A phenylalanine, second from the end of the chain, marks one edge of the binding site on ribosome maturation factor RimP from Bacteroidia. The rest of the site is mainly a β-strand, the loop that follows it and a neighbouring helix. The binder is a 68-residue miniprotein. All the structures and outcomes here are computer predictions of binding, and none is a measurement.

Target sequence: MIKKELIESIVLPKLQEEDLFWVDINISATNNISIIIDGDKGAGIDSCIAISRLVESNLNRDEEDFELEVASAGVGQPLKITRQFVKNIGREVEVVRKNGEKLKGTLTAASPDSFSVKFSKKVPIEGRKAKQTIEEEVILAYGDAKTVKVVVSFK

Starting binder: QNFMSESERRIRLKLIKLIYKKYPDVGFAIVSSGYLDDSDIEAIIKHLREELPEEIFEKQLEEVEKQQ

The two are predicted to dock like this:
Amino acid sequence: MIKKELIESIVLPKLQEEDLFWVDINISATNNISIIIDGDKGAGIDSCIAISRLVESNLNRDEEDFELEVASAGVGQPLKITRQFVKNIGREVEVVRKNGEKLKGTLTAASPDSFSVKFSKKVPIEGRKAKQTIEEEVILAYGDAKTVKVVVSFK
Amino acid sequence: QNFMSESERRIRLKLIKLIYKKYPDVGFAIVSSGYLDDSDIEAIIKHLREELPEEIFEKQLEEVEKQQ
């Protein structure tokens, strides 16, 4: 059975050399290896190929067979680790809270324990029929959110 | 899992690389077992078509095909 620590030791130097990081490394009981990578400027197809070839060259299929998949963390996938939150500060995000409530706003800060989202809402003006727009900033522990996704616009 | 012609495969690989260069936020690449087979290429193309506006995807495809 291939151990996660072995895969980590194989890929870490190459990831650091290219300013990349792993988001998740998972190995099933049947040696299905799944590696998700990201980078501060993203992780492209050439990086996934390089990591896949590196892992393949450092394992021996004659000793243990395995399946290997390497994927980049994509737009539209939930953010999973603090470094992904940091790289996306200034971007619009959609947060689904544990209670199912959805918040959409700008990611303004990320720390090891929490992240901040700024959004606008309309509230009644006392004594008037019209509403006013206010900006509110919330600080959430990572555990208070079910998912956080970047809202992507291509123009 | 090699079902594409060599010409078709080349165009799709060029398209994938062009899109990632121009739109790095679209990321999501699956690479299996040290190389990219036709099934991987098809899955990546499907993902890119879903994540990009159709007009943008088609413009990049036309650009790649024009270079042939």

At the outset, the binder's strand pairs with the target's between L68 and S72. The binder's first helix lies against target residues G44, I45 and D46, while its Y23, V26, L52, P53 and I56 surround that phenylalanine, F154. Mutations are always in the binder, and each mutant is compared with the parent sequence, the best design up to that point.

## Mutant 1: K17I, D25N, A29S

K17I and D25N remove charges that pair with target D46 and R91, and A29S alters a residue whose backbone bonds to target S72. Computed binding goes down. No reliable complex emerges. Losing the salt bridges is a plausible cause, though the mutations cannot be separated.

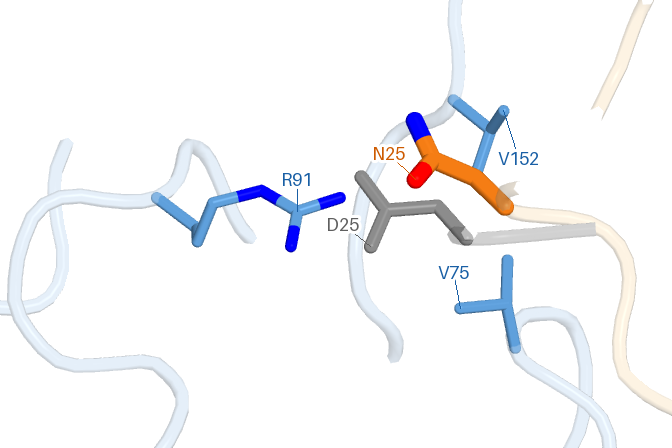
D25N near target V75 and R91, with the old side chain gray, the new one orange and target residues blue. The close-ups each come from a single predicted structure, whose polar contacts are dashed; some don't hold up in repeat predictions, and the text doesn't count them.

## Mutant 2: V26L, F28Q, I30W

Binder V26 rests on target F154, the F28 backbone bonds to target S72, and I30 grazes the target strand. Together, V26L, F28Q and I30W are predicted to weaken binding. The binder's placement becomes uncertain, so any explanation, such as crowding by tryptophan, is a guess.

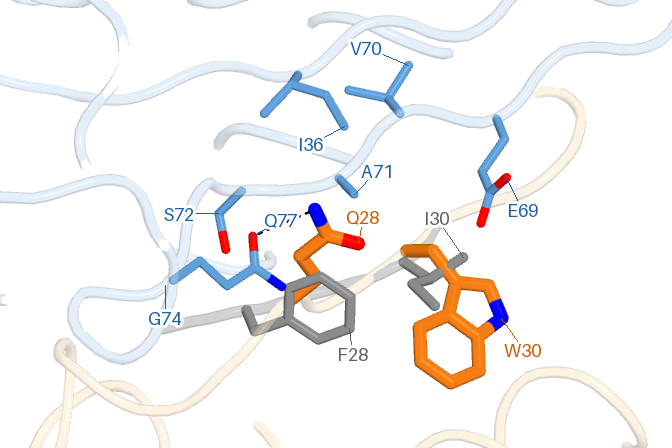
F28Q and I30W beside target E69 through S72.

## Mutant 3: I30S, E51K

I30S and E51K replace marginal contacts, with the target strand and target F154 respectively. Computed binding stays about level. The new residues are just as peripheral, which suggests that neither original side chain contributes much in this parent.

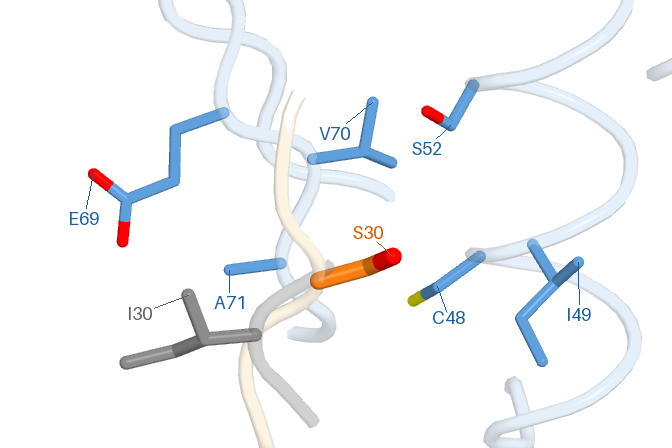
I30S with target E69, V70 and A71.

## Mutant 4: V31A, S32E

V31A trims a valine that sits against target C48 and pairs its backbone with V70, while S32E puts a charge where serine skims target S52 and L68. The result is a predicted loss, with no dependable pose. Alanine may underfill the space, or glutamate may be repelled by the target's nearby E69.

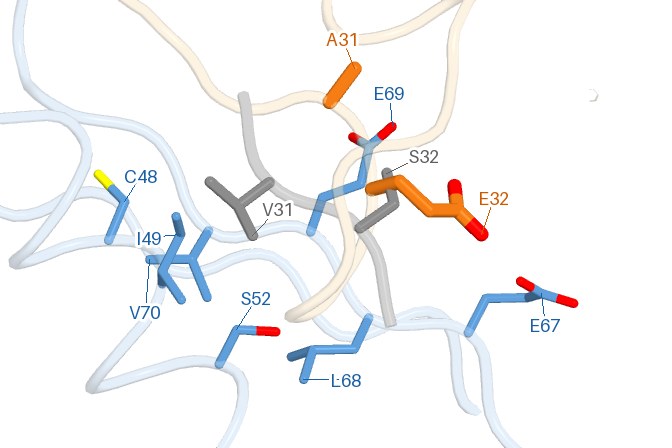
V31A and S32E, laid onto the parent's pose, near target C48, L68 and E69.

## Mutant 5: K17Y, E51L

K17Y gives up the salt bridge to target D46, and E51L replaces the glutamate at the fringe of target F154. The pair is expected to enhance affinity greatly. Y17 now lies against target I45 and L51 against F154, while binder G27 gains a backbone bond to target S72 and I30 settles onto E69. Covering hydrophobic surface probably outweighs an exposed ion pair. Both mutations enter the parent sequence.

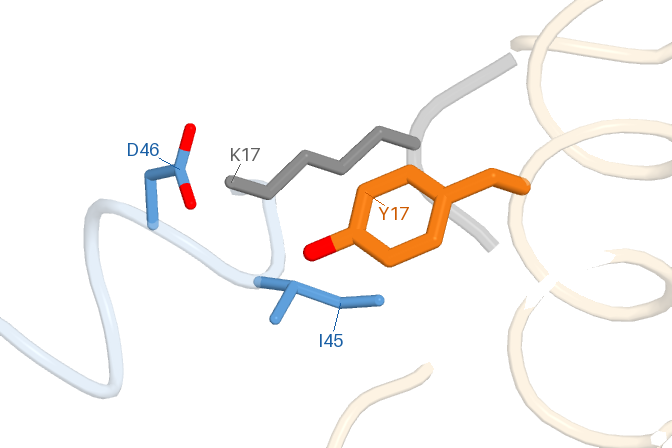
K17Y beside target I45 and D46.

## Mutant 6: Y23F, A29Y

Y23F removes the hydroxyl from a ring on target F154. A29Y enlarges an alanine that touches target I45 and C48 and bonds to S72. Predicted binding hardly moves. F23 keeps its contact and Y29 reaches target G44 and I45, but binder Y20 loses I45, so the two tyrosines may be competing for one surface.

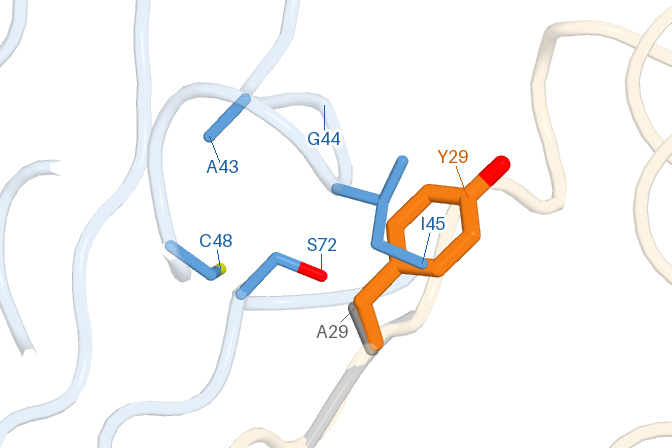
A29Y with target G44, I45, C48 and S72.

## Mutant 7: D25W, G27Q, S32F

D25W removes the partner of target R91, G27Q adds a side chain where the backbone bonds to target S72, and S32F enlarges a residue near target L68 and E69. Computed binding drops sharply. The model finds no convincing pose, perhaps because of the missing charge, the added bulk or both.

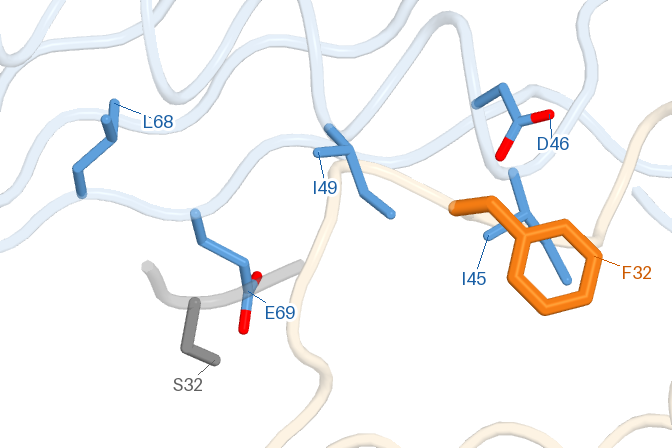
S32F, laid onto the parent's pose, near target L68 and E69.

## Mutant 8: A29V, V31M, I56W

A29V, V31M and I56W enlarge residues that contact, in turn, target I45 and C48, C48 and I49, and F154. This is expected to reduce affinity. The binder strand appears to slip by one residue: F28 takes over I45 and C48, V29 moves to target E69 and A71, and M31 is left almost free. W56 loses steady contact too. The larger side chains probably fit the original register poorly.

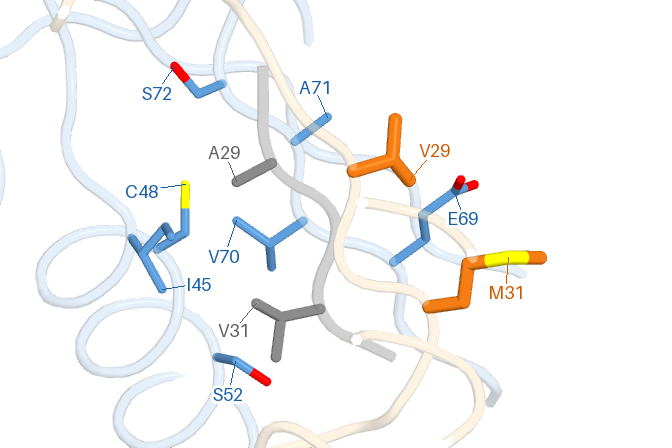
A29V and V31M with target I45, C48, E69 and A71.

## Mutant 9: I16V, Y20A, D25T

I16V and Y20A shrink residues that respectively brush and cover target I45, and D25T breaks the salt bridge to target R91. A large predicted loss follows, and the binder has no well-defined placement. Every mutant so far that lacks the acid at 25 has behaved this way, although each carries other changes.

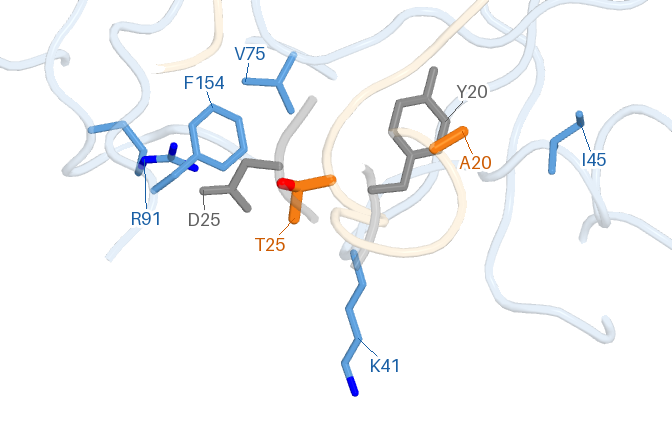
D25T and Y20A with target I45, V75 and R91.

## Mutant 10: D25E, I30L, V31T

D25E lengthens the acid facing target R91. I30L changes the residue over target E69 and A71, and V31T puts a hydroxyl into the contact with target C48 and I49. The combination is predicted to weaken binding. Again the strand shifts, with L30 taking the place of V31 and T31 pushed to the margin, while E25 engages target V75 instead of R91. The hydrophobic patch may prefer leucine to polar threonine, even at the cost of register.

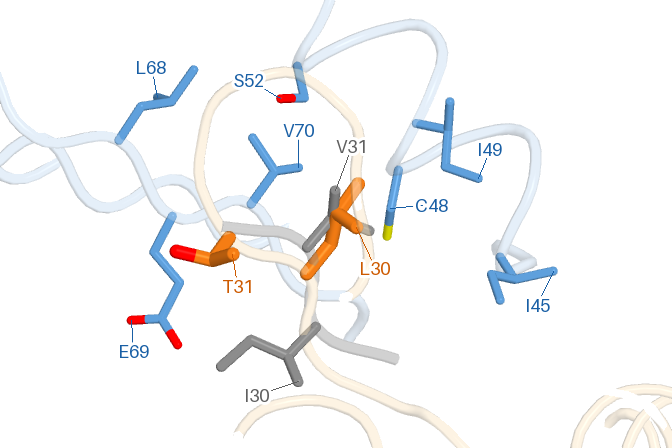
I30L and V31T with target C48, I49 and V70.

## Mutant 11: F28G, S32H, S33G

F28G, S32H and S33G replace residues with only glancing contacts: F28 near target S72, S32 near L68 and E69, and S33 near S52 and E56. Computed binding goes up markedly. G28 makes backbone bonds with target S72, G33 pairs with L68, and H32 lies against E69 and hydrogen-bonds to it. Binder Y17 adds contact with target D46, although Y20 and G27 lose their holds. Glycine's flexibility may let both ends of the strand pair more closely. All three mutations are carried forward.

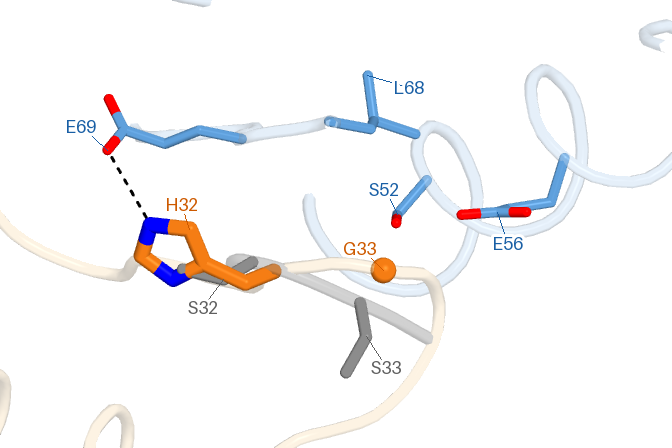
S33G and S32H with target S52, L68 and E69.

## Mutant 12: Y23Q, V31L

Y23Q removes a ring from target F154, and V31L extends the valine seated among target C48, I49 and S52. These are expected to reduce affinity substantially. Q23 still touches F154 and bonds to the target K155 backbone, but L31 loses C48, and binder A29 and I30 lose target I45 and A71. Leucine may be prying the strand away, though the missing ring could also matter.

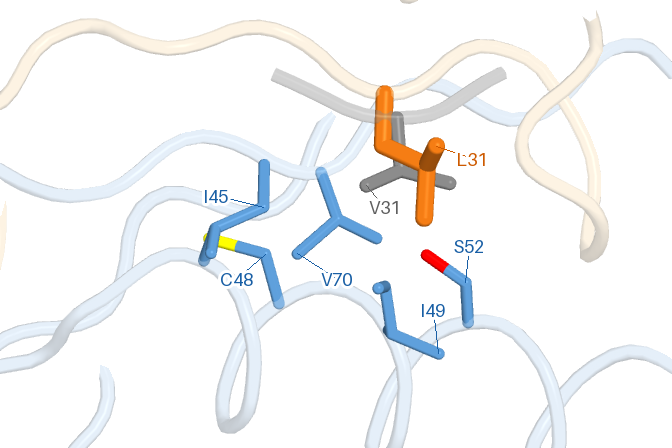
V31L with target C48, I49 and S52.

## Mutant 13: Y23F, A29Y, V31A

Y23F and A29Y revisit the contacts with target F154 and I45, now alongside V31A, which shortens the side chain on target C48, I49 and S52. The predicted loss is large. A31 no longer reaches S52, and binder H32 loses its hydrogen bond to target E69. Since the first two mutations were neutral together in an earlier parent, V31A is the likeliest cause.

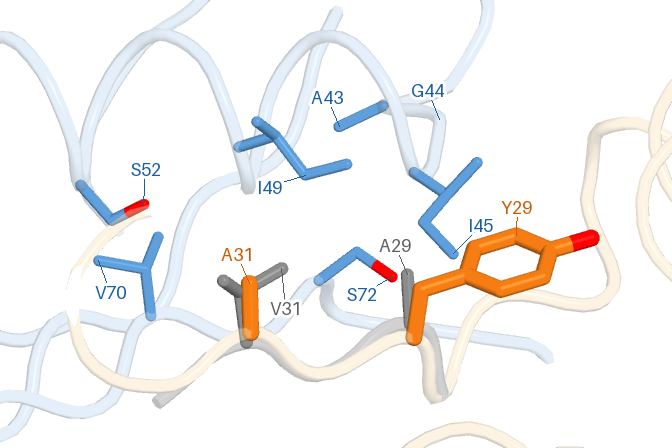
A29Y and V31A with target I45, I49 and S52.

## Mutant 14: D25G, I56N

D25G strips the side chain that touches target V75 and pairs with R91, while I56N makes a contact with target F154 polar. Computed binding falls steeply. No trustworthy pose remains, which fits a need for the acid, though disturbing the F154 cluster may contribute.

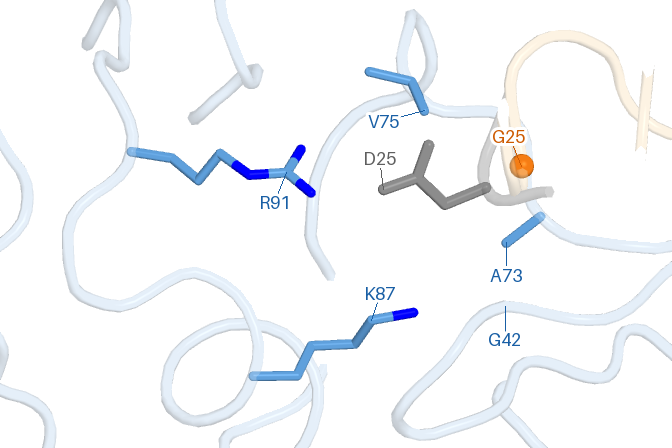
D25G near target V75 and R91.

## Mutant 15: Y20Q, A29Y, I30V

Y20Q replaces a tyrosine that now has no consistent target contact. A29Y enlarges the residue on target I45, and I30V trims the one on target E69 and A71. The set is predicted to strengthen binding. Q20 touches target G44 and bonds to the I45 backbone, while Y29 and V30 keep their positions' contacts. Binder V26 also gains a backbone bond with target V75. Y29 may be better accommodated once the ring at 20 is gone, but no mutant isolates this. This becomes the parent sequence.

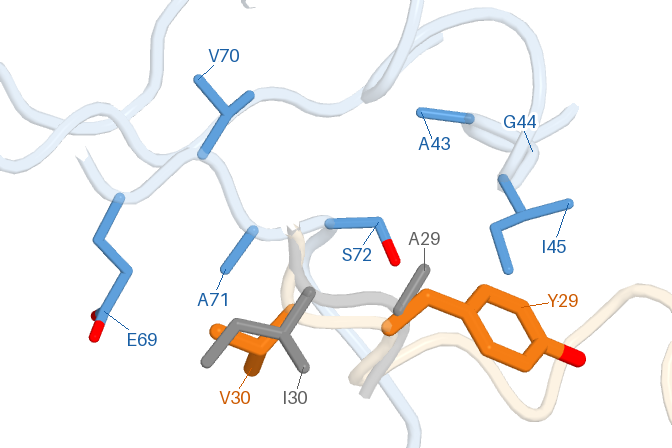
A29Y and I30V with target I45, E69 and A71.

## Mutant 16: Y29H, V30T

Y29H and V30T make more polar the residues on target I45 and on E69 and A71. Computed binding goes down. Both keep those contacts, and H29 even adds a hydrogen bond to target S72, but binder H32 loses its bond to E69 and I56 leaves target K155. The new bond apparently does not repay those losses and the reduced hydrophobic cover.

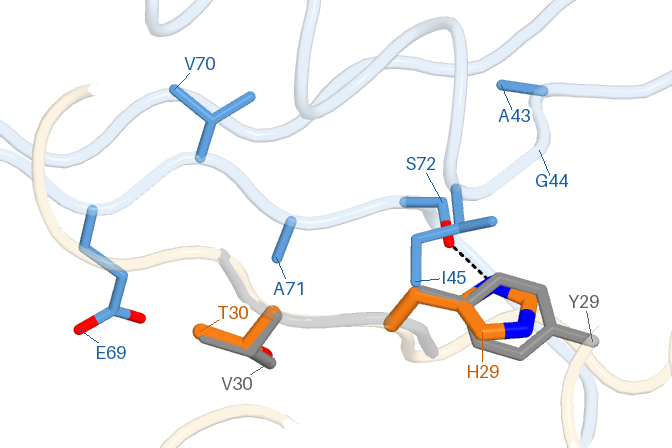
Y29H and V30T with target I45, E69, A71 and S72.

## Mutant 17: V26M, Y35K, L51Q

V26M and L51Q alter residues that each contact target V75 and F154, and Y35K replaces a tyrosine just within reach of target R53. Predicted affinity is essentially unchanged. M26 preserves the valine's contacts, K35 makes no lasting ones, and Q51 keeps only V75. Binder P53 also leaves F154, so this cluster seems to have some slack. The parent stands.

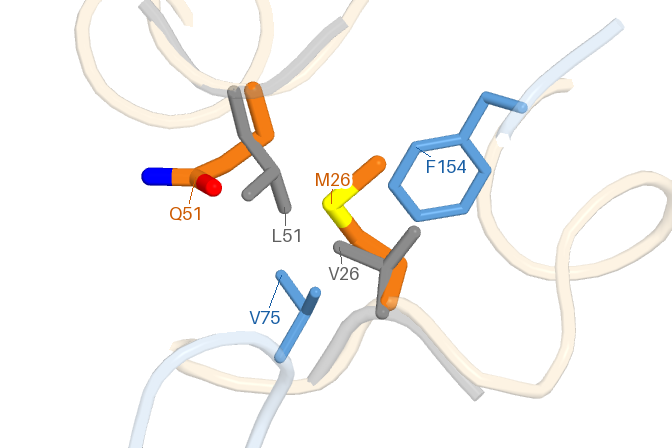
V26M and L51Q with target V75 and F154.

## Mutant 18: D25E, G28N, L51V

D25E extends the partner of target R91, G28N adds a side chain at the bond to target S72, and L51V shortens the residue on target V75 and F154. There is no clear predicted gain or loss. E25 keeps the salt bridge, N28 adds hydrogen bonds along target A73 to V75, and V51 loses F154. These effects may offset each other, and the parent is retained.

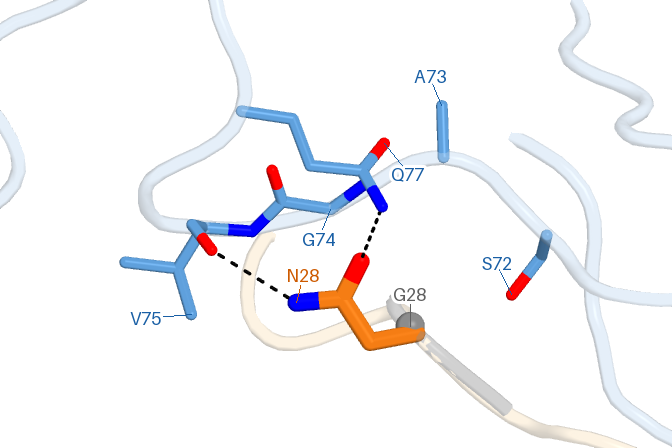
G28N with target S72 through V75.

## What the target wants

The best design is mutant 15, predicted to bind far more strongly than the starting binder, with a confidently modelled interface. It carries K17Y, Y20Q, F28G, A29Y, I30V, S32H, S33G and E51L.

Final binder: QNFMSESERRIRLKLIYLIQKKYPDVGGYVVHGGYLDDSDIEAIIKHLRELLPEEIFEKQLEEVEKQQ

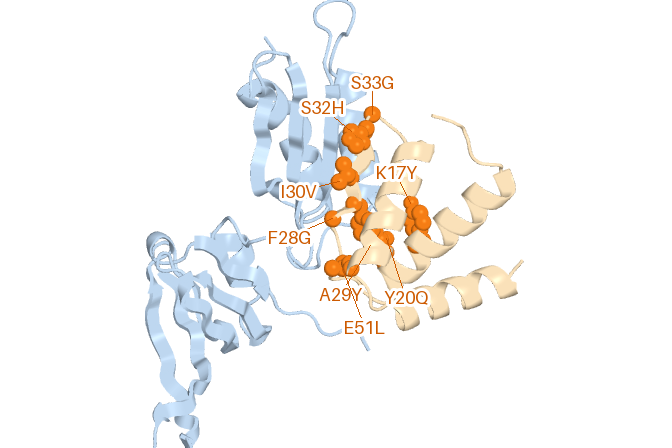
The final complex, with the target pale blue, the binder pale orange and side chains that differ from the start as orange spheres.

The predictions favor a binder strand paired in register with target L68, V70 and S72. Valine at binder 31 fits against target C48 and I49, and every mutant with a smaller, larger or polar residue there fares worse. Glycines at 28 and 33 suit the strand's ends, with histidine at 32 facing target E69, though asparagine at 28 appears tolerated.

They also favor an acid at binder 25 for target R91, and hydrophobic cover for target I45 from Y17, Y29 and L36, with Q20 bonding to its backbone. Target F154 is best served by a ring at binder 23 and nonpolar neighbours at 26, 51, 52, 53 and 56, with some latitude at 26 and 51.

Because the mutations came in groups, these preferences remain inferences. The changes to avoid are neutralizing 25, replacing V31, making 29 and 30 polar together, and introducing side chains that shift the strand's register.